Designing a nanobody against a bacterial SPOR domain

How does one binder suit a surface that is greasy and charged at once? This site, on a SPOR domain-containing protein from the Bacteroidota/Chlorobiota group, sets hydrophobic strand residues among acidic and basic side chains, and covering any polar group means replacing the water around it. Every effect on binding described here is a computational judgment of a predicted structure, and nothing is measured.

Target sequence: MYTVQVGAFGRAPNALGVQRLVKKHFGTLPVFNNFQAEDKLYRVSIGKFETRKEASALRRRLLRSDSTSYAQCWVTYIKR

Starting nanobody: EVQLVESGGGLVQAGGSLRLSCVASGIILSASANAWYRQPPGNERDWVATIWGRSPSYADSVKGRFTVSRDNAKNTLYLQMNSLEPEDTATYYCWDLRSRIWGQGTLVTVSS

In silico complex, binder last:
């Protein structure tokens, strides 16, 4: 599946804060907060899509809503 | 081919400063988020700092002493380390979050 990566944090409270803020603004979309063992970072992402095109459309919507906060977001694929 | 190459490590006395560099090739650092990690001798690799866009964040142990930054024109990530302490002795690694690539590391030794 495809999702839009919007933040990565070394501390759980910071990731939780961003997850809650994003849910408040985009509450109809799933918002994930996953700890990655490889780099020990909490990664926050938005959306669960079958295609890259759908995830890219969300990324553009995020950039239109707040180009500063989402300037560095990217579409990623999750195999598992 | 994708590489991250760290440099700027060395031996420094406590209270001193060093600036580490991480030059990327094969990827564009500004299309991702980038981070510094360190591995003290005999220990795990620990998170030090992340820069997401223009937003840095830091581990508590280095906050106020270390500054992460990126020069997009040079495709280079930096770590300015001030007020160094013997506990900062470690191999420092550059990490690119999107591509999931580590650098080779640069050794920093802080003597008392």
């Amino acid at each position: 599946m495809y999702t839009v990566q919007v933040g990565a944090f070394g501390r759980a409270p910071n990731a939780l804060g961003v997850q809650r803020l994003v849910k408040k603004h985009f509450g109809t979309l799933p918002v994930f907060n996953n700890f990655q063992a490889e780099d020990k970072l909490y990664r926050v992402s938005i959306g669960k899509f079958e295609t890259r095109k759908e995830a890219s459309a969300l990324r553009r919507r995020l950039l239109r809503s707040d180009s500063t906060s989402y300037a560095q977001c990217w579409v990623t694929y999750i195999k598992r | 081919e994708v590489q991250l190459v760290e440099s700027g490590g060395g031996l420094v006395q406590a209270g001193g400063s060093l600036r580490l560099s991480c030059v990327a090739s094969g990827i564009i650092l500004s299309a991702s988020a980038n981070a510094w990690y360190r591995q003290p001798p005999g220990n795990e690799r620990d998170w030090v700092a992340t820069i997401w866009g223009r937003s840095p964040s830091y581990a508590d142990s280095v906050k106020g002493r270390f500054t992460v930054s990126r020069d997009n024109a040079k495709n280079t990530l930096y770590l300015q380390m001030n007020s160094l302490e013997p506990e900062d002795t470690a191999t420092y690694y550059c990490w690119d979050l999107r591509s999931r690539i580590w650098g080779q590391g640069t050794l920093v030794t802080v003597s008392s």

Residues are numbered sequentially along each chain, with no antibody numbering scheme. In the starting model, binder W52 lies across target Q5 to A8, Q72 and W74, while the binder's CDR3 loop meets target E38, D39, L41, R43 and W74. The binder's framework adds salt bridges to target K40 and R11. Each step changes the template, meaning the best binder so far, and only improvements are carried forward.

Q: Might the A31L variant be expected to bind the target more poorly?

A: No; predicted binding is similar. In CDR1, alanine and leucine alike only graze target Q72 and W74, so the extra bulk appears to find little to hold. The template keeps A31.

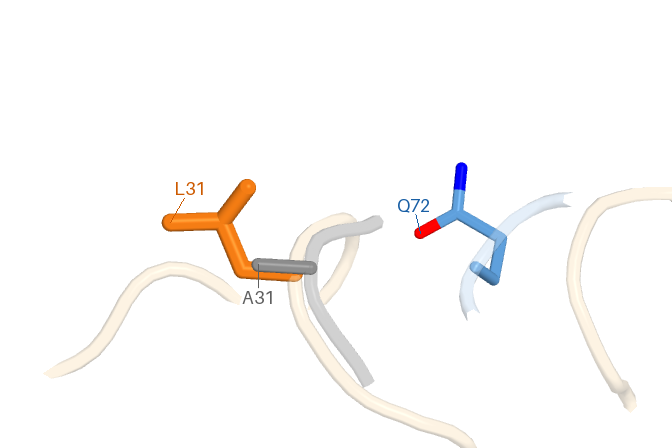
Binder change A31L is shown near target Q72, with the old side chain gray, the new one orange and the target residue blue. Only one of the repeated predictions is pictured each time, with dashes for its possible hydrogen bonds; the text counts only contacts that most of the models share.

Q: If we make A31G and W52Q, do we lose predicted affinity?

A: Yes, predicted affinity falls sharply, and the binder can no longer be placed reliably. Binder A31 scarcely meets the target, whereas W52 in CDR2 covers target Q5 to A8, Q72 and W74. Losing that broad ring is a plausible cause, but glycine may also loosen CDR1, and this step cannot separate the two.

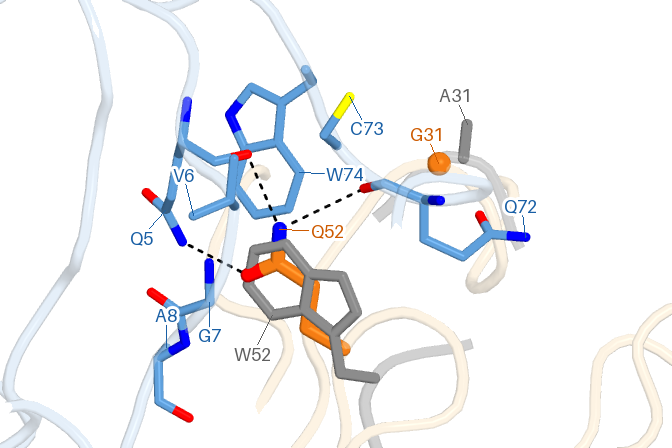
Binder changes W52Q and A31G are shown with target Q5 to A8 and Q72 to W74.

Q: If we swap in R100Y, does the modelled binder hold onto the target any differently?

A: Yes, it is predicted to lose much of its hold. Binder R100 in CDR3 forms a salt bridge with target E38, which uncharged tyrosine cannot reproduce. That may account for the loss, though the variant has no dependable pose to inspect.

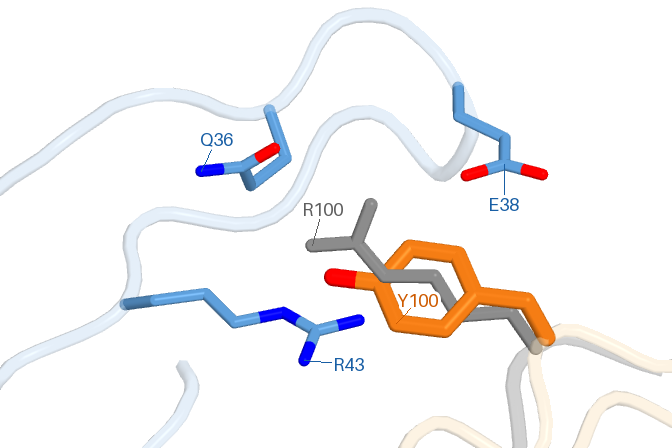
Binder change R100Y is laid onto the template's pose beside target Q36, E38 and R43.

Q: Might the L97I variant be expected to bind more poorly?

A: No; it is expected to bind better, and it becomes the template. In CDR3, leucine rests against target L41, R43 and W74. Isoleucine rests against target A8, L41 and W74 and keeps the backbone hydrogen bond to target R43. Branching closer to the backbone probably suits this hydrophobic patch. Elsewhere, binder W47 gains contact with target R11, and binder R100 loses its salt bridge to target E38.

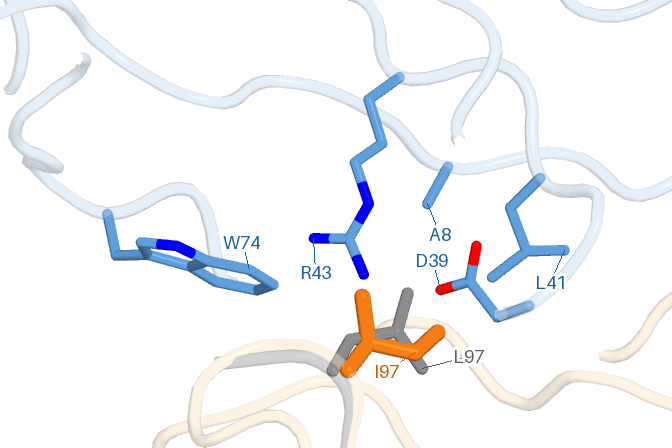
Binder change L97I is shown among target A8, D39, L41, R43 and W74.

Q: If we make Y58D and I97D, do we lose predicted affinity?

A: Yes, computed affinity drops steeply, and no trustworthy pose emerges. Binder Y58 in CDR2 only brushes target R11, while binder I97 sits against target A8, L41 and W74. Burying a charge on that patch is likely to be costly, although neither change is tested alone.

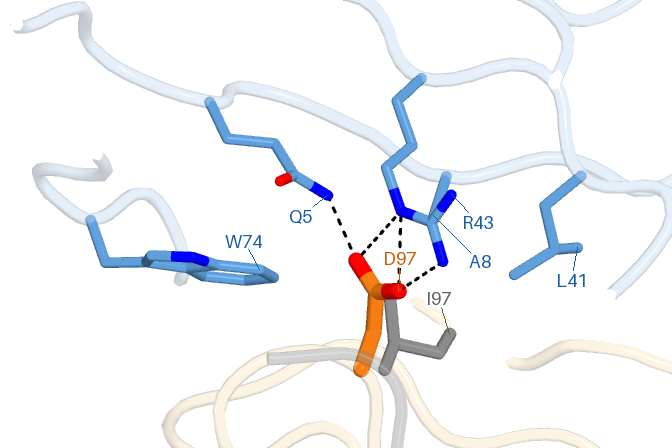
Binder change I97D is shown with target Q5, A8, L41, R43 and W74.

Q: If we swap in R98T, is the binder expected to hold on any differently?

A: Yes, its predicted hold is far weaker, and its placement becomes uncertain. Binder R98 in CDR3 lies against target W74. Arginine's long chain and flat, charged tip suit an aromatic ring, and threonine is probably too short to stand in.

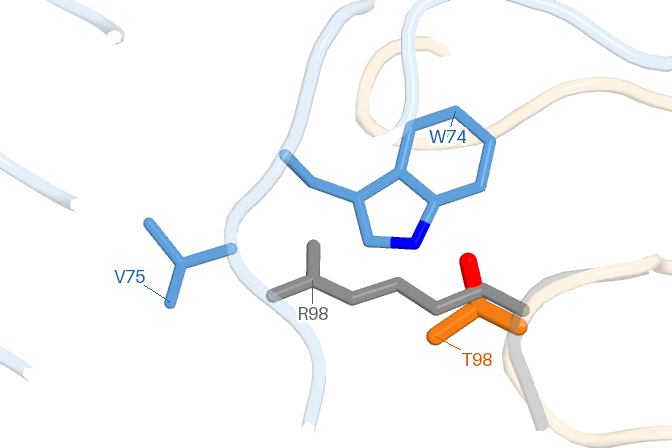
Binder change R98T is shown beside target W74 and V75.

Q: With I97 in the template, might A31L be expected to weaken binding?

A: No; predicted binding is again similar. Leucine skims target Q72 and W74 just as alanine does, and the template stays as it is.

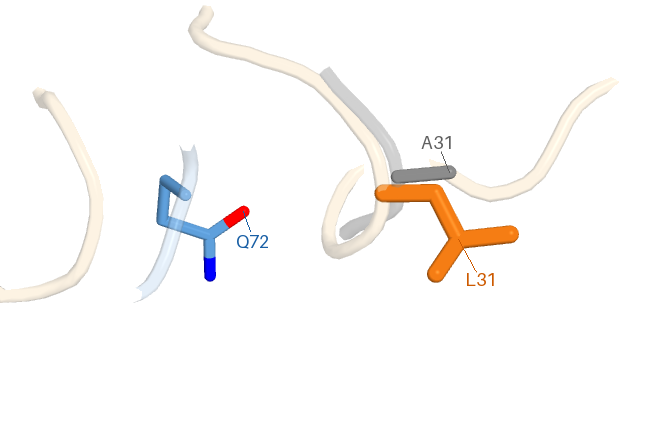
Binder change A31L is shown next to target Q72.

Q: If we make R100I, do we lose predicted affinity?

A: Yes, the predicted loss is large, with no settled pose. In this template, binder R100 hydrogen-bonds to target Q36 and sits near the like charge of target R43. Isoleucine would remove that repulsion but also the hydrogen bond, so a long polar side chain seems to matter more here.

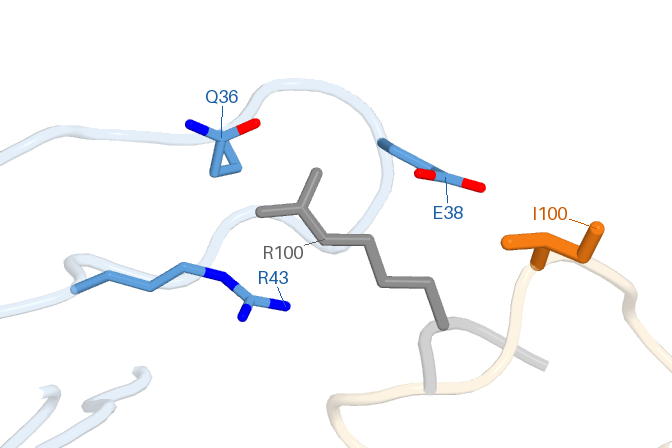
Binder change R100I is laid onto the template's pose near target Q36, E38 and R43.

Q: If we swap in S32D and R98S, does the modelled binder hold on any differently?

A: Yes, it is predicted to hold far less well, and its position is unresolved. Binder S32 in CDR1 has only glancing contact with target Q72 and W74. Taking binder R98 off target W74 echoes R98T, but the new aspartate may contribute too.

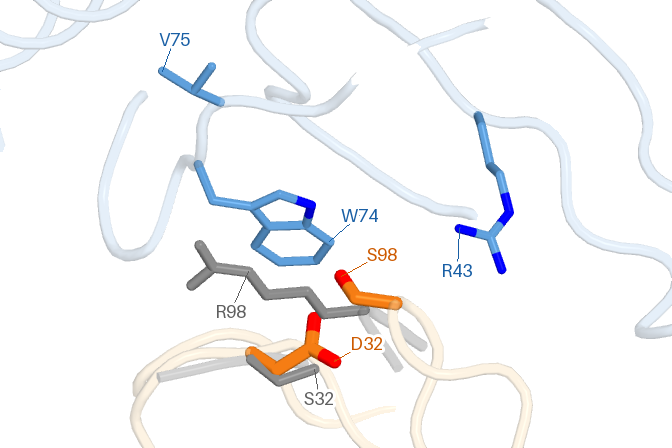
Binder changes R98S and S32D are laid onto the template's pose with target R43, W74 and V75.

Q: Might the R100L variant be expected to bind more poorly?

A: Yes, much poorer binding is expected, and no reliable complex is found. Like isoleucine, leucine cannot replace arginine's hydrogen bond to target Q36. A hydrophobic side chain appears ill suited to this polar corner, however it branches.

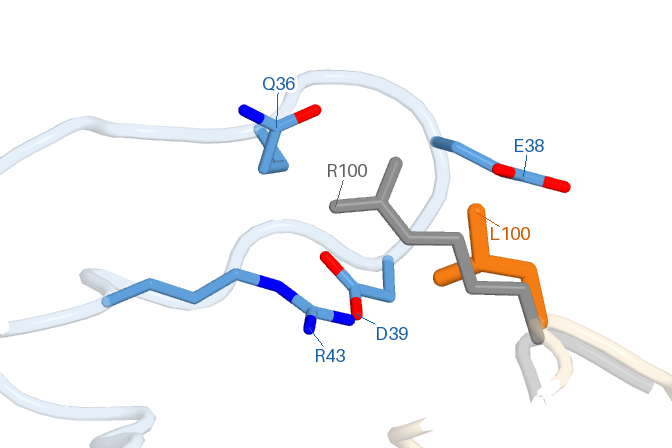
Binder change R100L is laid onto the template's pose beside target Q36, E38, D39 and R43.

Q: If we make P56I and I97M, do we lose predicted affinity?

A: Yes, predicted affinity falls. Binder position 56 in CDR2 makes no lasting target contact either way. Methionine reaches target A8, L41, R43 and W74, but the backbone hydrogen bond to R43 disappears, as does the one from binder S30 to target Q72. In return, binder W52 bonds to the backbone of target Q72, and binder R100 trades its closeness to target R43 for a salt bridge with target E38. Either methionine's flexibility or the loss of proline's stiffness could outweigh those gains.

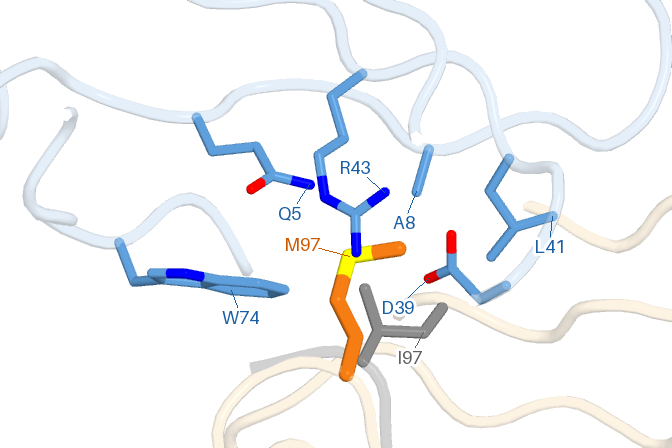
Binder change I97M is shown among target Q5, A8, D39, L41, R43 and W74.

Q: If we swap in S99R, is the binder expected to hold on any differently?

A: Yes, it is predicted to hold on better, and R99 joins the template. Neither serine nor arginine at this CDR3 position touches the target consistently, so the contacts do not explain the gain.

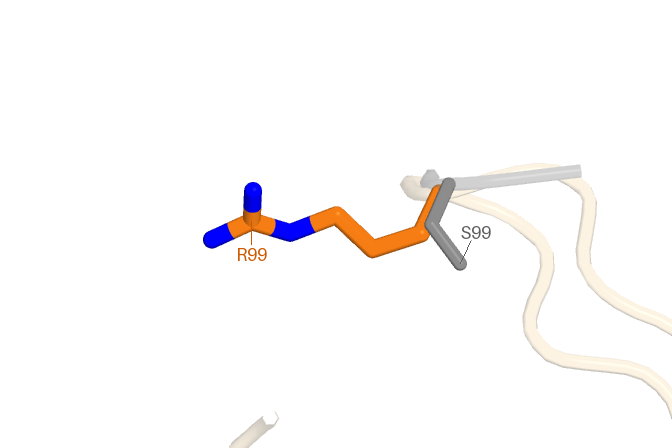
Binder change S99R is shown with no target residue close enough to draw.

Q: Might the S57D variant be expected to bind more poorly?

A: No; computed binding is about the same, so the template keeps S57. This CDR2 serine has no steady partner, whereas aspartate forms a salt bridge with target R11 and a hydrogen bond to target N14. These may only repay the cost of shedding water from the polar groups.

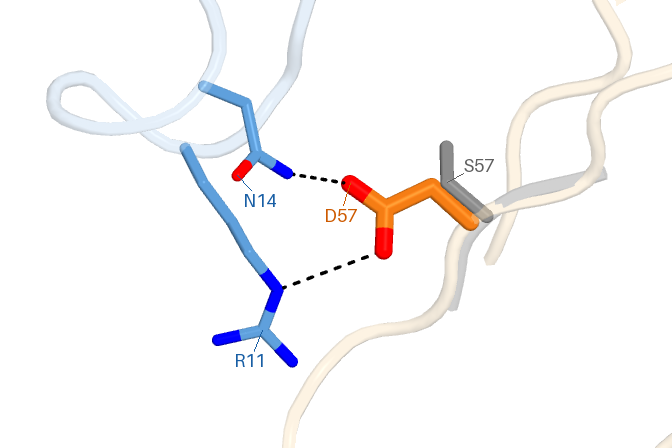
Binder change S57D is shown with target R11 and N14.

Q: If we make I97E, do we lose predicted affinity?

A: Yes, predicted affinity falls a long way, leaving no credible pose. Isoleucine covers target A8, L41 and W74. A carboxylate probably cannot be accommodated on that nonpolar surface, even with target R43 nearby.

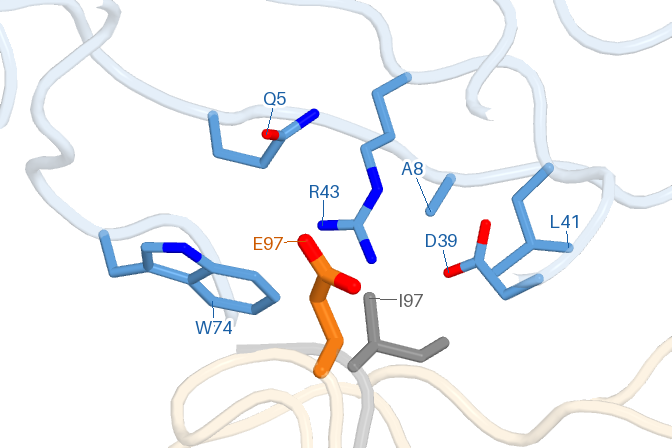
Binder change I97E is laid onto the template's pose among target Q5, A8, D39, L41, R43 and W74.

Q: If we swap in I97F, does the modelled binder hold on any differently?

A: Yes, its predicted hold is much weaker, and it cannot be positioned with confidence. Phenylalanine is hydrophobic too, but its rigid ring is probably too large for the space isoleucine fills between target A8, L41 and W74.

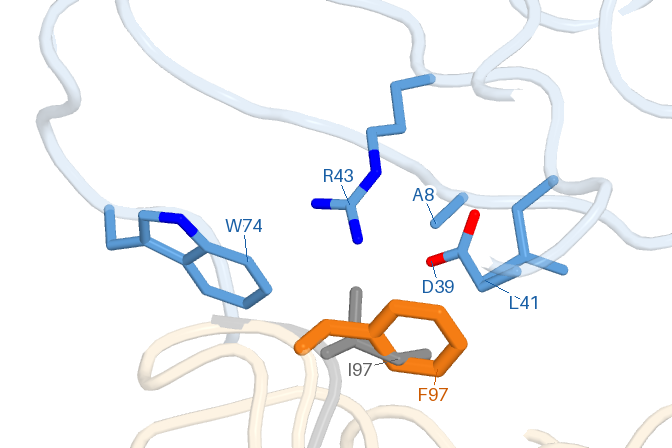
Binder change I97F is laid onto the template's pose among target A8, D39, L41, R43 and W74.

Q: Might the I97L variant be expected to bind more poorly?

A: Yes, poorer binding is expected. Leucine keeps the backbone hydrogen bond to target R43 and leans on target L41, R43 and W74, but gives up target A8. This mirrors L97I and suggests that shape matters even at equal size. The template keeps I97.

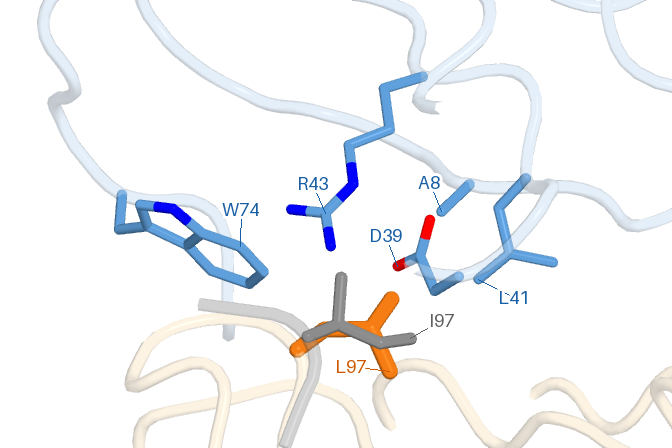
Binder change I97L is shown with target A8, D39, L41, R43 and W74.

Q: If we make A31L and S57D together, do we lose predicted affinity?

A: No, predicted affinity is kept, as with each change alone. Binder D57 again pairs with target R11 and N14, while binder L31 only grazes target W74 and no longer Q72. Neither change is carried forward from this step.

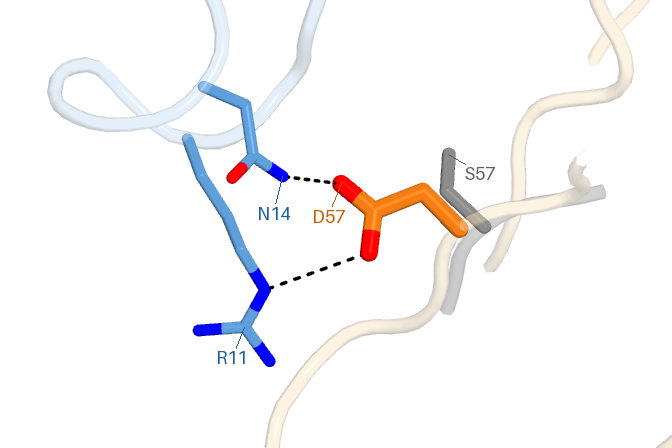
Binder change S57D is shown beside target R11 and N14.

Q: If we swap in A31L and N34L, is the binder expected to hold on any differently?

A: Yes, it is predicted to hold on better, and both CDR1 changes enter the template. The light contact at binder position 31 moves from target Q72 and W74 to target A71 and Q72, and binder position 34 has no steady target partner before or after.

The larger shifts lie elsewhere. Binder W52 gains a hydrogen bond to the backbone of target V6, binder G53 makes a backbone hydrogen bond to target Q72, and binder R54 settles against target T68. Meanwhile, binder A33 and I97 come off target W74, and binder W52 off target Q5. The pair may reseat the loops indirectly. A31L alone makes little difference on earlier templates, but N34L is not tested alone, so the gain belongs to the pair.

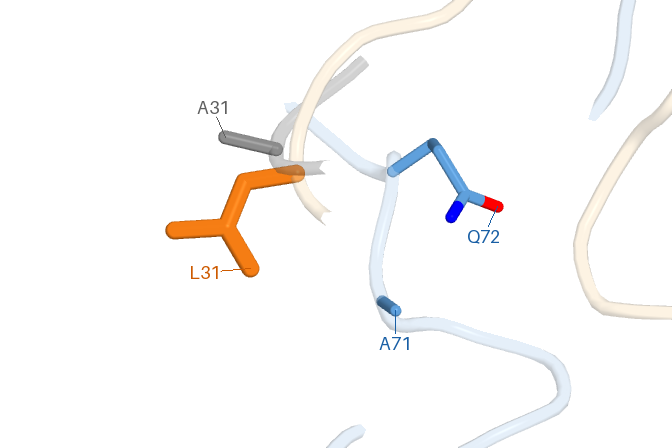
Binder change A31L is shown near target A71 and Q72, with the old binder laid onto the new pose.

Q: Might the variant with W95D and R98L be expected to bind more poorly?

A: Yes, far poorer binding is expected, with no dependable pose. Binder W95 in CDR3 lies against target E38 and D39 and hydrogen-bonds to the latter, so aspartate would put an acid beside acids. R98L also removes the arginine that rests on target W74. Either or both could be responsible.

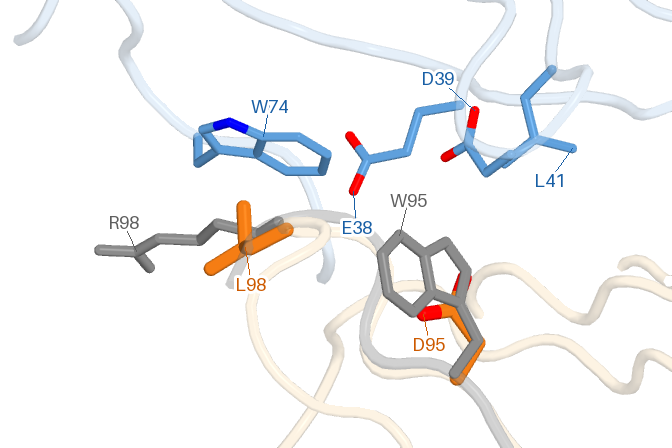
Binder changes W95D and R98L are laid onto the template's pose with target E38, D39, L41 and W74.

The best design overall carries A31L, N34L, L97I and S99R. It is predicted to bind far better than the starting nanobody, and its interface is modelled with confidence.

Final nanobody: EVQLVESGGGLVQAGGSLRLSCVASGIILSLSALAWYRQPPGNERDWVATIWGRSPSYADSVKGRFTVSRDNAKNTLYLQMNSLEPEDTATYYCWDIRRRIWGQGTLVTVSS

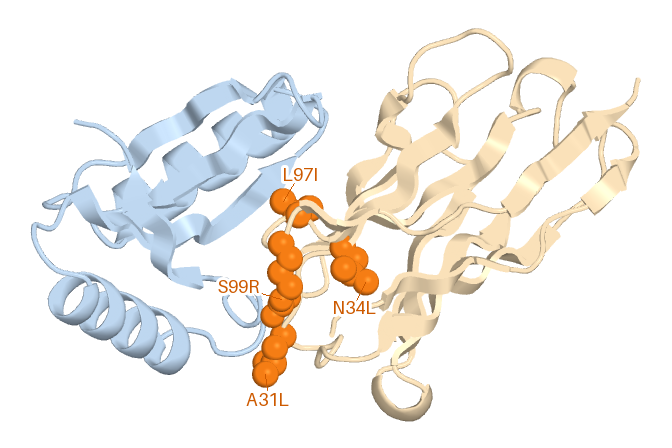
The whole final complex is shown with the target pale blue, the binder pale orange and the side chains that differ from the start as orange spheres.

The predictions favor a closely fitted CDR3 on this target. Binder position 97 prefers isoleucine against target A8 and L41, with a backbone hydrogen bond to target R43. Leucine does less well, and phenylalanine or glutamate far less. Arginine is favored at binder position 98, against target W74, and at binder position 100, near target Q36 and E38. Avoid short side chains at the first and hydrophobic or aromatic ones at the second.

The favored models also keep binder W52 over target V6, G7, Q72 and W74, and binder W95 over target E38 and D39, although each tryptophan is replaced only alongside another change. The framework supplies further contacts that no step tests: binder Y37 with target D39, binder E44 to D46 with target K40, binder W47 with target G10, R11 and L41, and binder D60 with target R11. Finally, the predictions favor binder R99 and the L31 and L34 pair despite their scant contact with the target, while an added salt bridge from binder position 57 brings no clear gain.